An exposed leucine stood out on this target, set on a helix beside a pair of acidic residues and offering a small hydrophobic patch to a partner. The target was a bacterial DUF4326 domain-containing protein, and the partner a 64-residue minibinder.

Target sequence: MTPFTVPERIQLKRIKGWRLPPNCVVVSRPSPFGNPFTLEDVILERGGELNPRVARAEAVRRLKVWLGLESDPSGRFAGLYPDRRAAVLRRLPELRGRRLACWCPLVYPDGSRCPCHADVLLELANR

Starting binder: QRRKMSEADLALLKQLLKDFRKEFGEGGPSFDKFIEFAKNRPKYRKLYEKLPDFFDLLKEMFNQ

This is the structural model for those sequences.
């Protein structure tokens, strides 16, 4: 029986012999679906603060704002890269029904969910 | 682990990332290439040696 599930996020691995599963699209940089709001830029904007959970959450928040899923009270993100945004939105159907792969862990060591831009793309592509 | 770095180290790290992206593009080929890039330039090599915890953490995040 084929399960009736929303496609999943897959964590890319740097392990000898690891291969991408079938029906999967890599959405990490340099893919056109890569998050234009990088973790390293967030870290540097925050004075080099070494807080990966904060940087990751902020990068995902910026993507949500950019794609119109959340308000942009700062005005800094929603209007950026309009051609890239249009291209991503036009190509979203390519991701429908597909598993999406990125380097982000699925969960943090404490078991809580690790956010990733691929989660945003999964939601948008499979509406 | 340091939560913040000095203004001078921060400025140098920003320049390092700018120079790397100019040569290899915004995605860059890999963290190993980034480290090689930093180590082969005198102005950046000491920064790499000075901030090992920062660069270890960046390794896990570089290919986002």
């Amino acid at each position: 029986m084929t399960p009736f599930t929303v496609p999943e996020r897959i964590q890319l691995k740097r392990i000898k012999g690891w291969r991408l599963p079938p029906n999967c699209v890599v959405v990490s940089r340099p893919s056109p679906f890569g998050n234009p709001f990088t973790l390293e830029d967030v870290i540097l904007e925050r004075g080099g603060e070494l807080n990966p959970r904060v940087a990751r959450a902020e990068a995902v928040r910026r993507l949500k704002v950019w794609l119109g899923l959340e308000s942009d009270p700062s005005g800094r993100f929603a209007g950026l890269y309009p051609d890239r945004r249009a291209a991503v939105l036009r190509r979203l159907p390519e991701l429908r029904g597909r598993r999406l792969a990125c380097w982000c862990p699925l969960v943090y060591p404490d078991g809580s969910r690790c956010p990733c831009h691929a989660d945003v793309l999964l939601e948008l592509a499979n509406r | 682990q340091r939560r913040k770095m000095s203004e001078a180290d921060l400025a140098l790290l920003k320049q390092l990332l700018k120079d790397f992206r100019k040569e290899f593009g915004e995605g860059g080929p890999s963290f190993d290439k980034f480290i090689e890039f930093a180590k082969n330039r005198p102005k950046y090599r000491k920064l790499y040696e000075k901030l090992p915890d920062f660069f270890d953490l960046l390794k896990e995040m570089f290919n986002q």

That leucine, target L44, lay against L10, L13, K14 and L17 of the binder's first helix, while binder R21 paired with target E40 and D41. The binder's fourth helix covered target L39, I43, L50 and P52, and its tail reached target R29 and W103.

All structures and outcomes here were computed, with each verdict drawn from a predicted interface and none from an experiment. Each step mutated the parent sequence, the best design up to that point.

## Step 1: K14F

K14F ranked level with the parent sequence and was not kept. The lysine in the first helix had rested on target L44, and the phenylalanine touched both L44 and E40. The pose shifted and binder L17 left L44, so the ring may only have traded one hydrophobic contact for another.

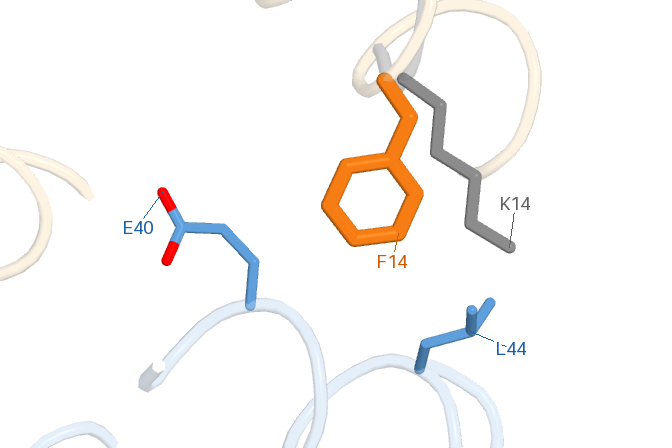
K14F beside target E40 and L44, with the old binder laid onto the new pose, the old side chain gray, the new one orange and target residues blue. Here and below, any dashes link polar atoms that lie close in one sampled model; the description keeps to bonds found in a majority of the models.

## Step 2: D53T

D53T ranked higher and entered the parent sequence. The aspartate in the fourth helix had only grazed target L50, and the threonine made no lasting contact. The benefit was probably indirect: in a shifted pose, binder E26 and E60 formed salt bridges with target R29 and R56 respectively, although binder M61 left target L39 and P52.

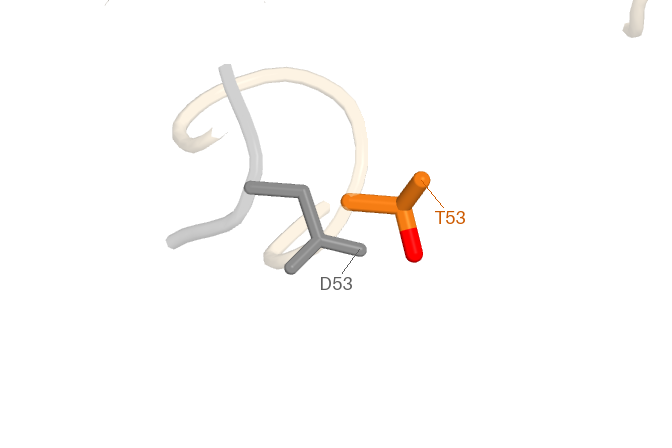
D53T, with no target residue near enough to draw.

## Step 3: E60D

E60D scored far below the parent sequence. The glutamate had lain against target P52 and paired with R56, whereas the variant could not be placed reliably on the target. Aspartate keeps the charge but is one carbon shorter, so lost reach may have mattered in this pose.

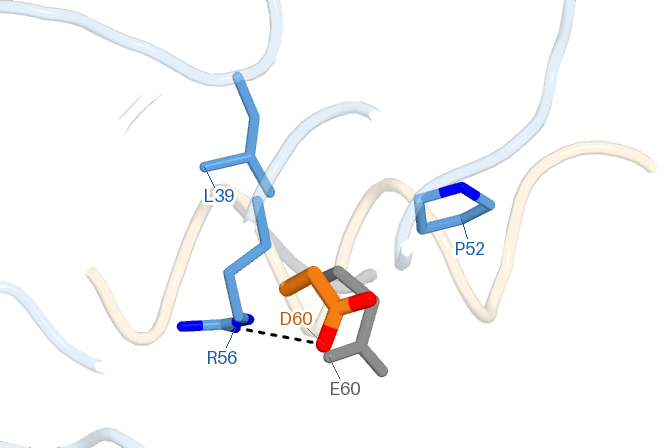
E60D with target L39, P52 and R56.

## Step 4: Q64I

Q64I left the ranking essentially unchanged and was set aside. The terminal glutamine had hydrogen-bonded to target E40 and the backbone of L39. Isoleucine cannot make those side-chain bonds, but it kept touching L39 and reached target C104, apparently an even exchange.

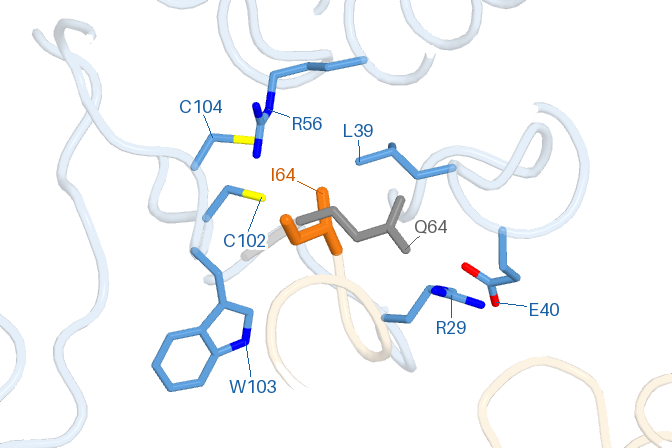
Q64I among target R29, L39, E40, R56, C102, W103 and C104.

## Step 5: M61V

M61V scored above the parent sequence and was carried forward. Methionine in the fourth helix had leaned on the charged target E40, while valine settled against L39 and P52. A compact, branched side chain plausibly suited that nonpolar patch better. The pose moved too: binder Q64 gained a hydrogen bond to target R56, and binder E26 and E60 lost their salt bridges.

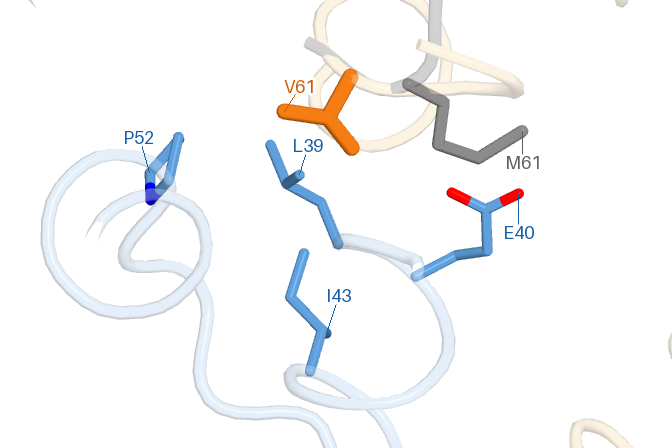
M61V with target L39, E40, I43 and P52.

## Step 6: N63Y

N63Y ranked lower. The asparagine in the tail had hydrogen-bonded to target R29. Tyrosine instead lay on target W103 and bonded to R56 through the backbone. As the binder shifted, its R21 lost target T38 and D41, and its F54 lost target I43. The new aromatic contact seemingly did not repay these losses.

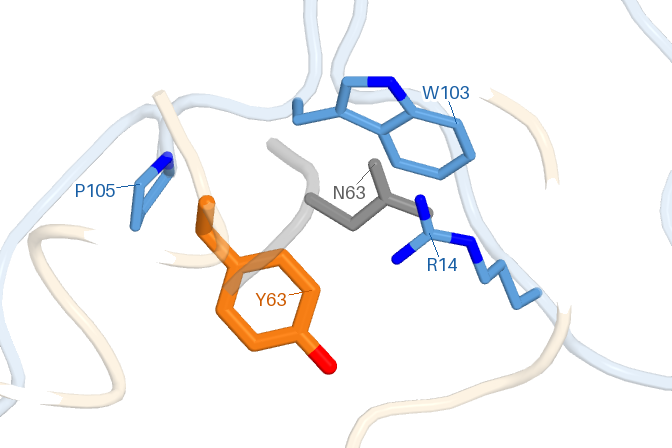
N63Y near target R14, W103 and P105, with the old binder laid onto the new pose.

## Step 7: R2N/K14F

R2N/K14F was expected to hurt badly, and it yielded no dependable model of the complex. Binder R2 had made no lasting contact, and K14 had rested on target L44. K14F had been neutral in step 1, but in a different parent sequence, so neither mutation could be blamed alone.

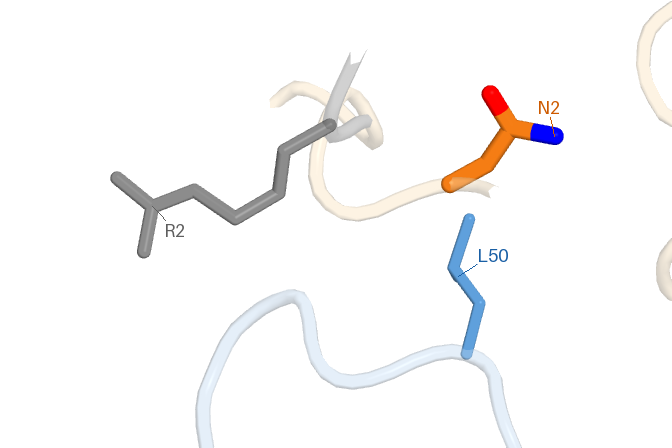
R2N with target L50.

## Step 8: F62K

F62K ranked far lower. The phenylalanine just past the fourth helix had lain against target E40. Lysine might seem a natural partner for that acid, yet the variant found no convincing pose. The ring probably supplied packing that a flexible, charged chain could not.

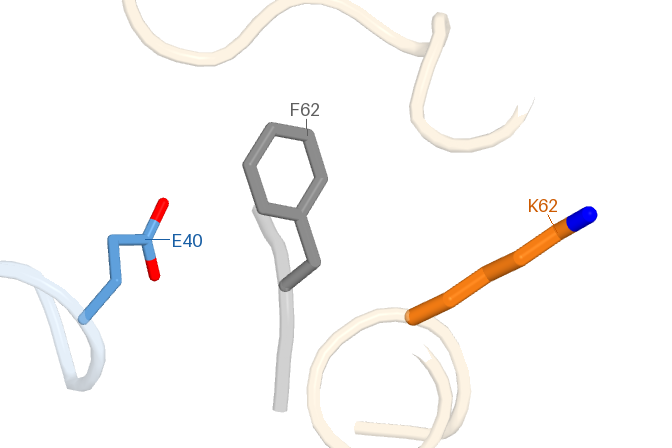
F62K beside target E40, with the variant laid onto the earlier design's pose.

## Step 9: E60Q

E60Q scored on a par with the parent sequence, which was retained. Since step 5, binder E60 had lacked a stable partner, and the glutamine merely brushed target R56. With the salt bridge already gone, removing the charge apparently cost little.

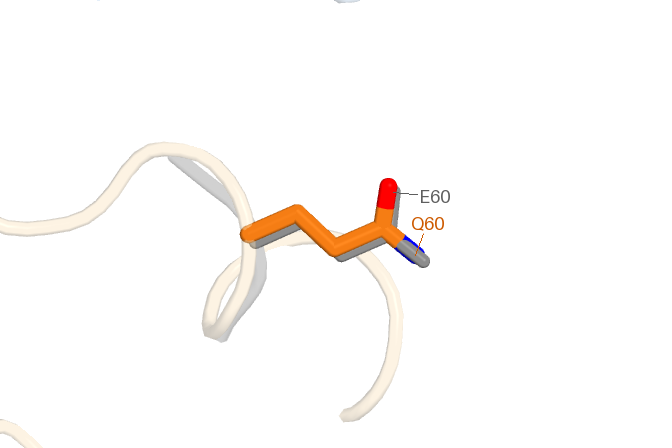
E60Q, with no target residue close enough to show.

## Step 10: F54I/Q64D

F54I/Q64D scored below the parent sequence. In the fourth helix, F54 had spanned target I43, G48 and L50, but isoleucine reached only G48. At the terminus, aspartate turned the hydrogen bond to target R56 into a salt bridge and touched L39. The pose shifted, and binder R21 lost target T38 and D41. Reduced hydrophobic coverage was a plausible cause, though neither mutation was tested alone.

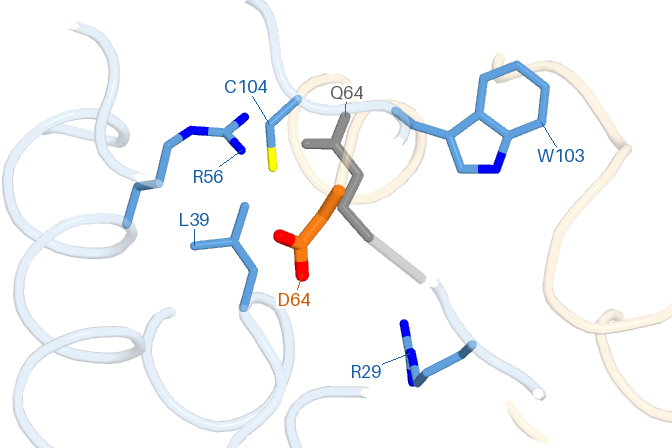
Q64D among target R29, L39, R56, W103 and C104.

## Step 11: K14M

With K14M, the design ranked far lower. The lysine had lain on target L44, and the methionine variant could not be positioned with confidence. The contacts did not explain this, since methionine should suit a leucine and phenylalanine had been tolerated here in the starting binder.

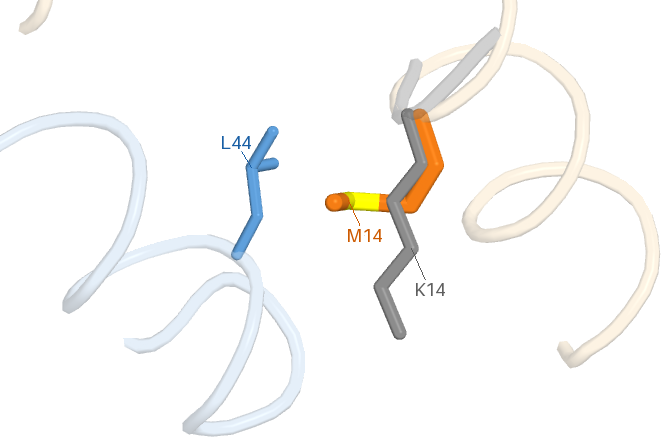
K14M beside target L44, with the variant laid onto the earlier design's pose.

## Step 12: F54Y/F62W

F54Y/F62W was expected to hurt. Tyrosine lost the hold that F54 had on target I43, G48 and L50, and tryptophan touched target R14 where F62 had touched E40. Binder R21 again lost target T38 and D41 in an altered pose. Both residues stayed aromatic, which suggested that size or polarity mattered at one or both positions.

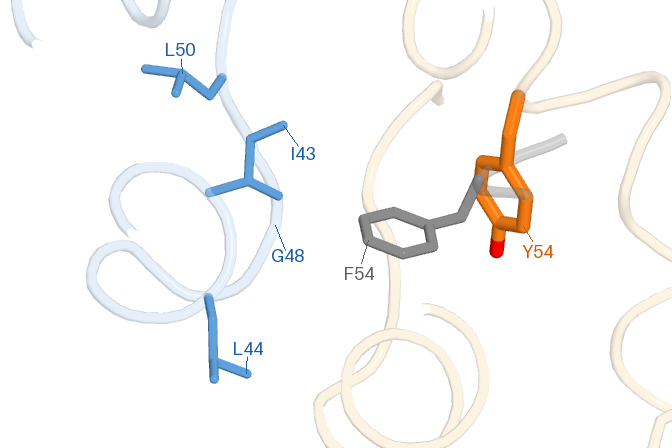
F54Y with target I43, L44, G48 and L50.

## Step 13: E26D/L57Q

E26D/L57Q ranked higher and became the parent sequence. In the loop after the first helix, E26 had hardly met target R29, whereas aspartate formed a salt bridge with it. In the fourth helix, glutamine kept the leucine's contact with target L50 but gave up P52. The charge pair offered a likely explanation, although the credit could not be divided.

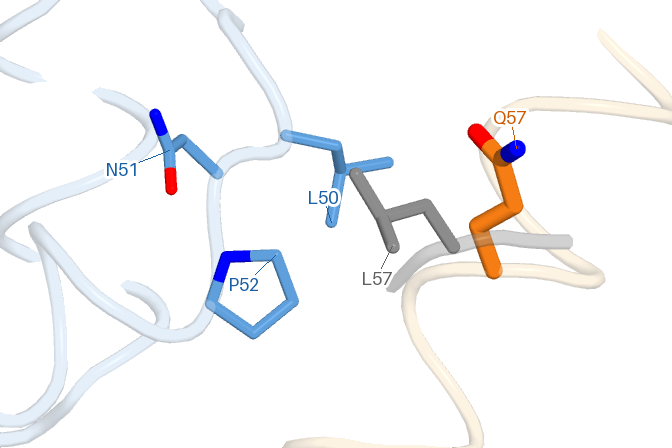
L57Q with target L50, N51 and P52.

## Step 14: E60Q

Repeated in the new parent sequence, E60Q again ranked about the same and was not adopted. Neither glutamate nor glutamine held a lasting contact with the target, consistent with a position that now lay outside the interface.

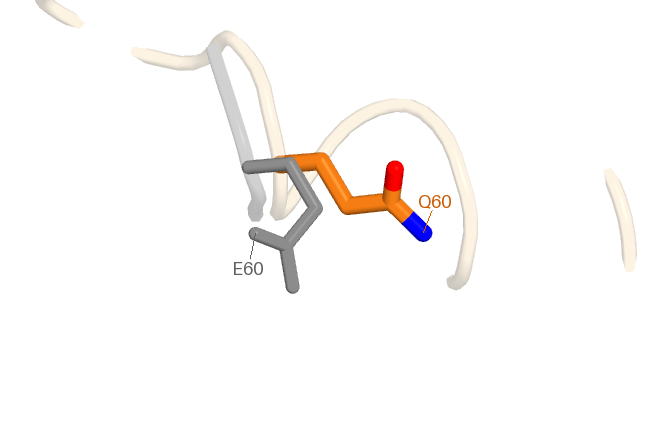
E60Q, again with no target residue near enough to draw.

## Step 15: G27D

G27D scored above the parent sequence and was kept. The loop glycine had only skimmed target R29 and P30. Aspartate rested on P30 and formed salt bridges with both R29 and R84, while binder Q64 gained a backbone hydrogen bond to target R29. A carboxylate within reach of both arginines probably accounted for the gain.

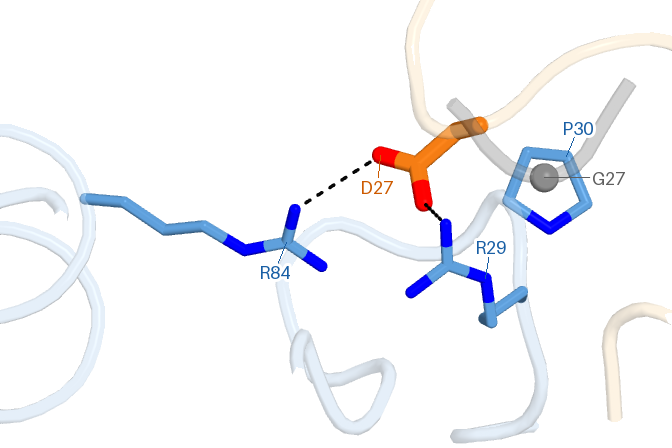
G27D with target R29, P30 and R84.

## Step 16: F62L

F62L scored far below the parent sequence. Leucine still touched target E40, as phenylalanine had, but binder D27 lost its salt bridges and binder D26 its backbone hydrogen bond to target R29. Taken with the lysine and tryptophan variants, this suggested that the phenyl ring's particular shape helped hold the surrounding interface in register.

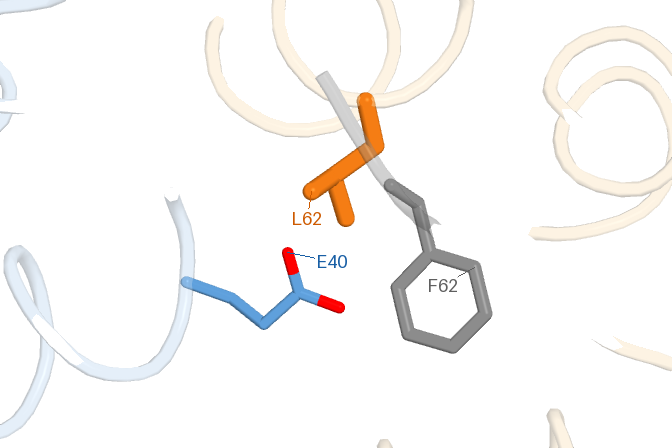
F62L beside target E40.

## What the target asked of a binder

The best design came from step 15 and carried E26D, G27D, D53T, L57Q and M61V. It ranked far higher than the starting binder, with a confidently predicted interface.

Final binder: QRRKMSEADLALLKQLLKDFRKEFGDDGPSFDKFIEFAKNRPKYRKLYEKLPTFFDQLKEVFNQ

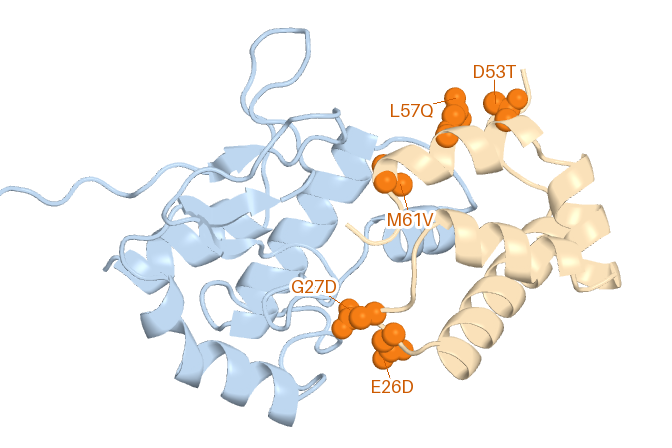
The final complex, with the target pale blue, the binder pale orange and side chains that differ from the start as orange spheres.

The predictions favored a hydrophobic core flanked by charge pairs. Binder L10, L13, K14 and L17 surrounded target L44, a phenylalanine at 54 covered target I43, G48 and L50, and a small branched residue at 61 fitted target L39 and P52. Binder R21 engaged target T38, E40 and D41. Aspartates at 26 and 27 faced target R29, with D27 also reaching R84. In the tail, the models preferred phenylalanine at 62 against target E40 and asparagine at 63 to bond with R29.

Position 60 accepted glutamine once its salt bridge had gone, and position 64 accepted isoleucine in an earlier parent sequence. The predictions argued against methionine at 14, aspartate at 60 while that position paired with target R56, and tyrosine at 63. Every design that replaced F54 or F62 ranked lower, though F54 was only changed alongside other mutations. New contacts were not expected to help when they came at the cost of the salt bridges made by binder R21 or D27.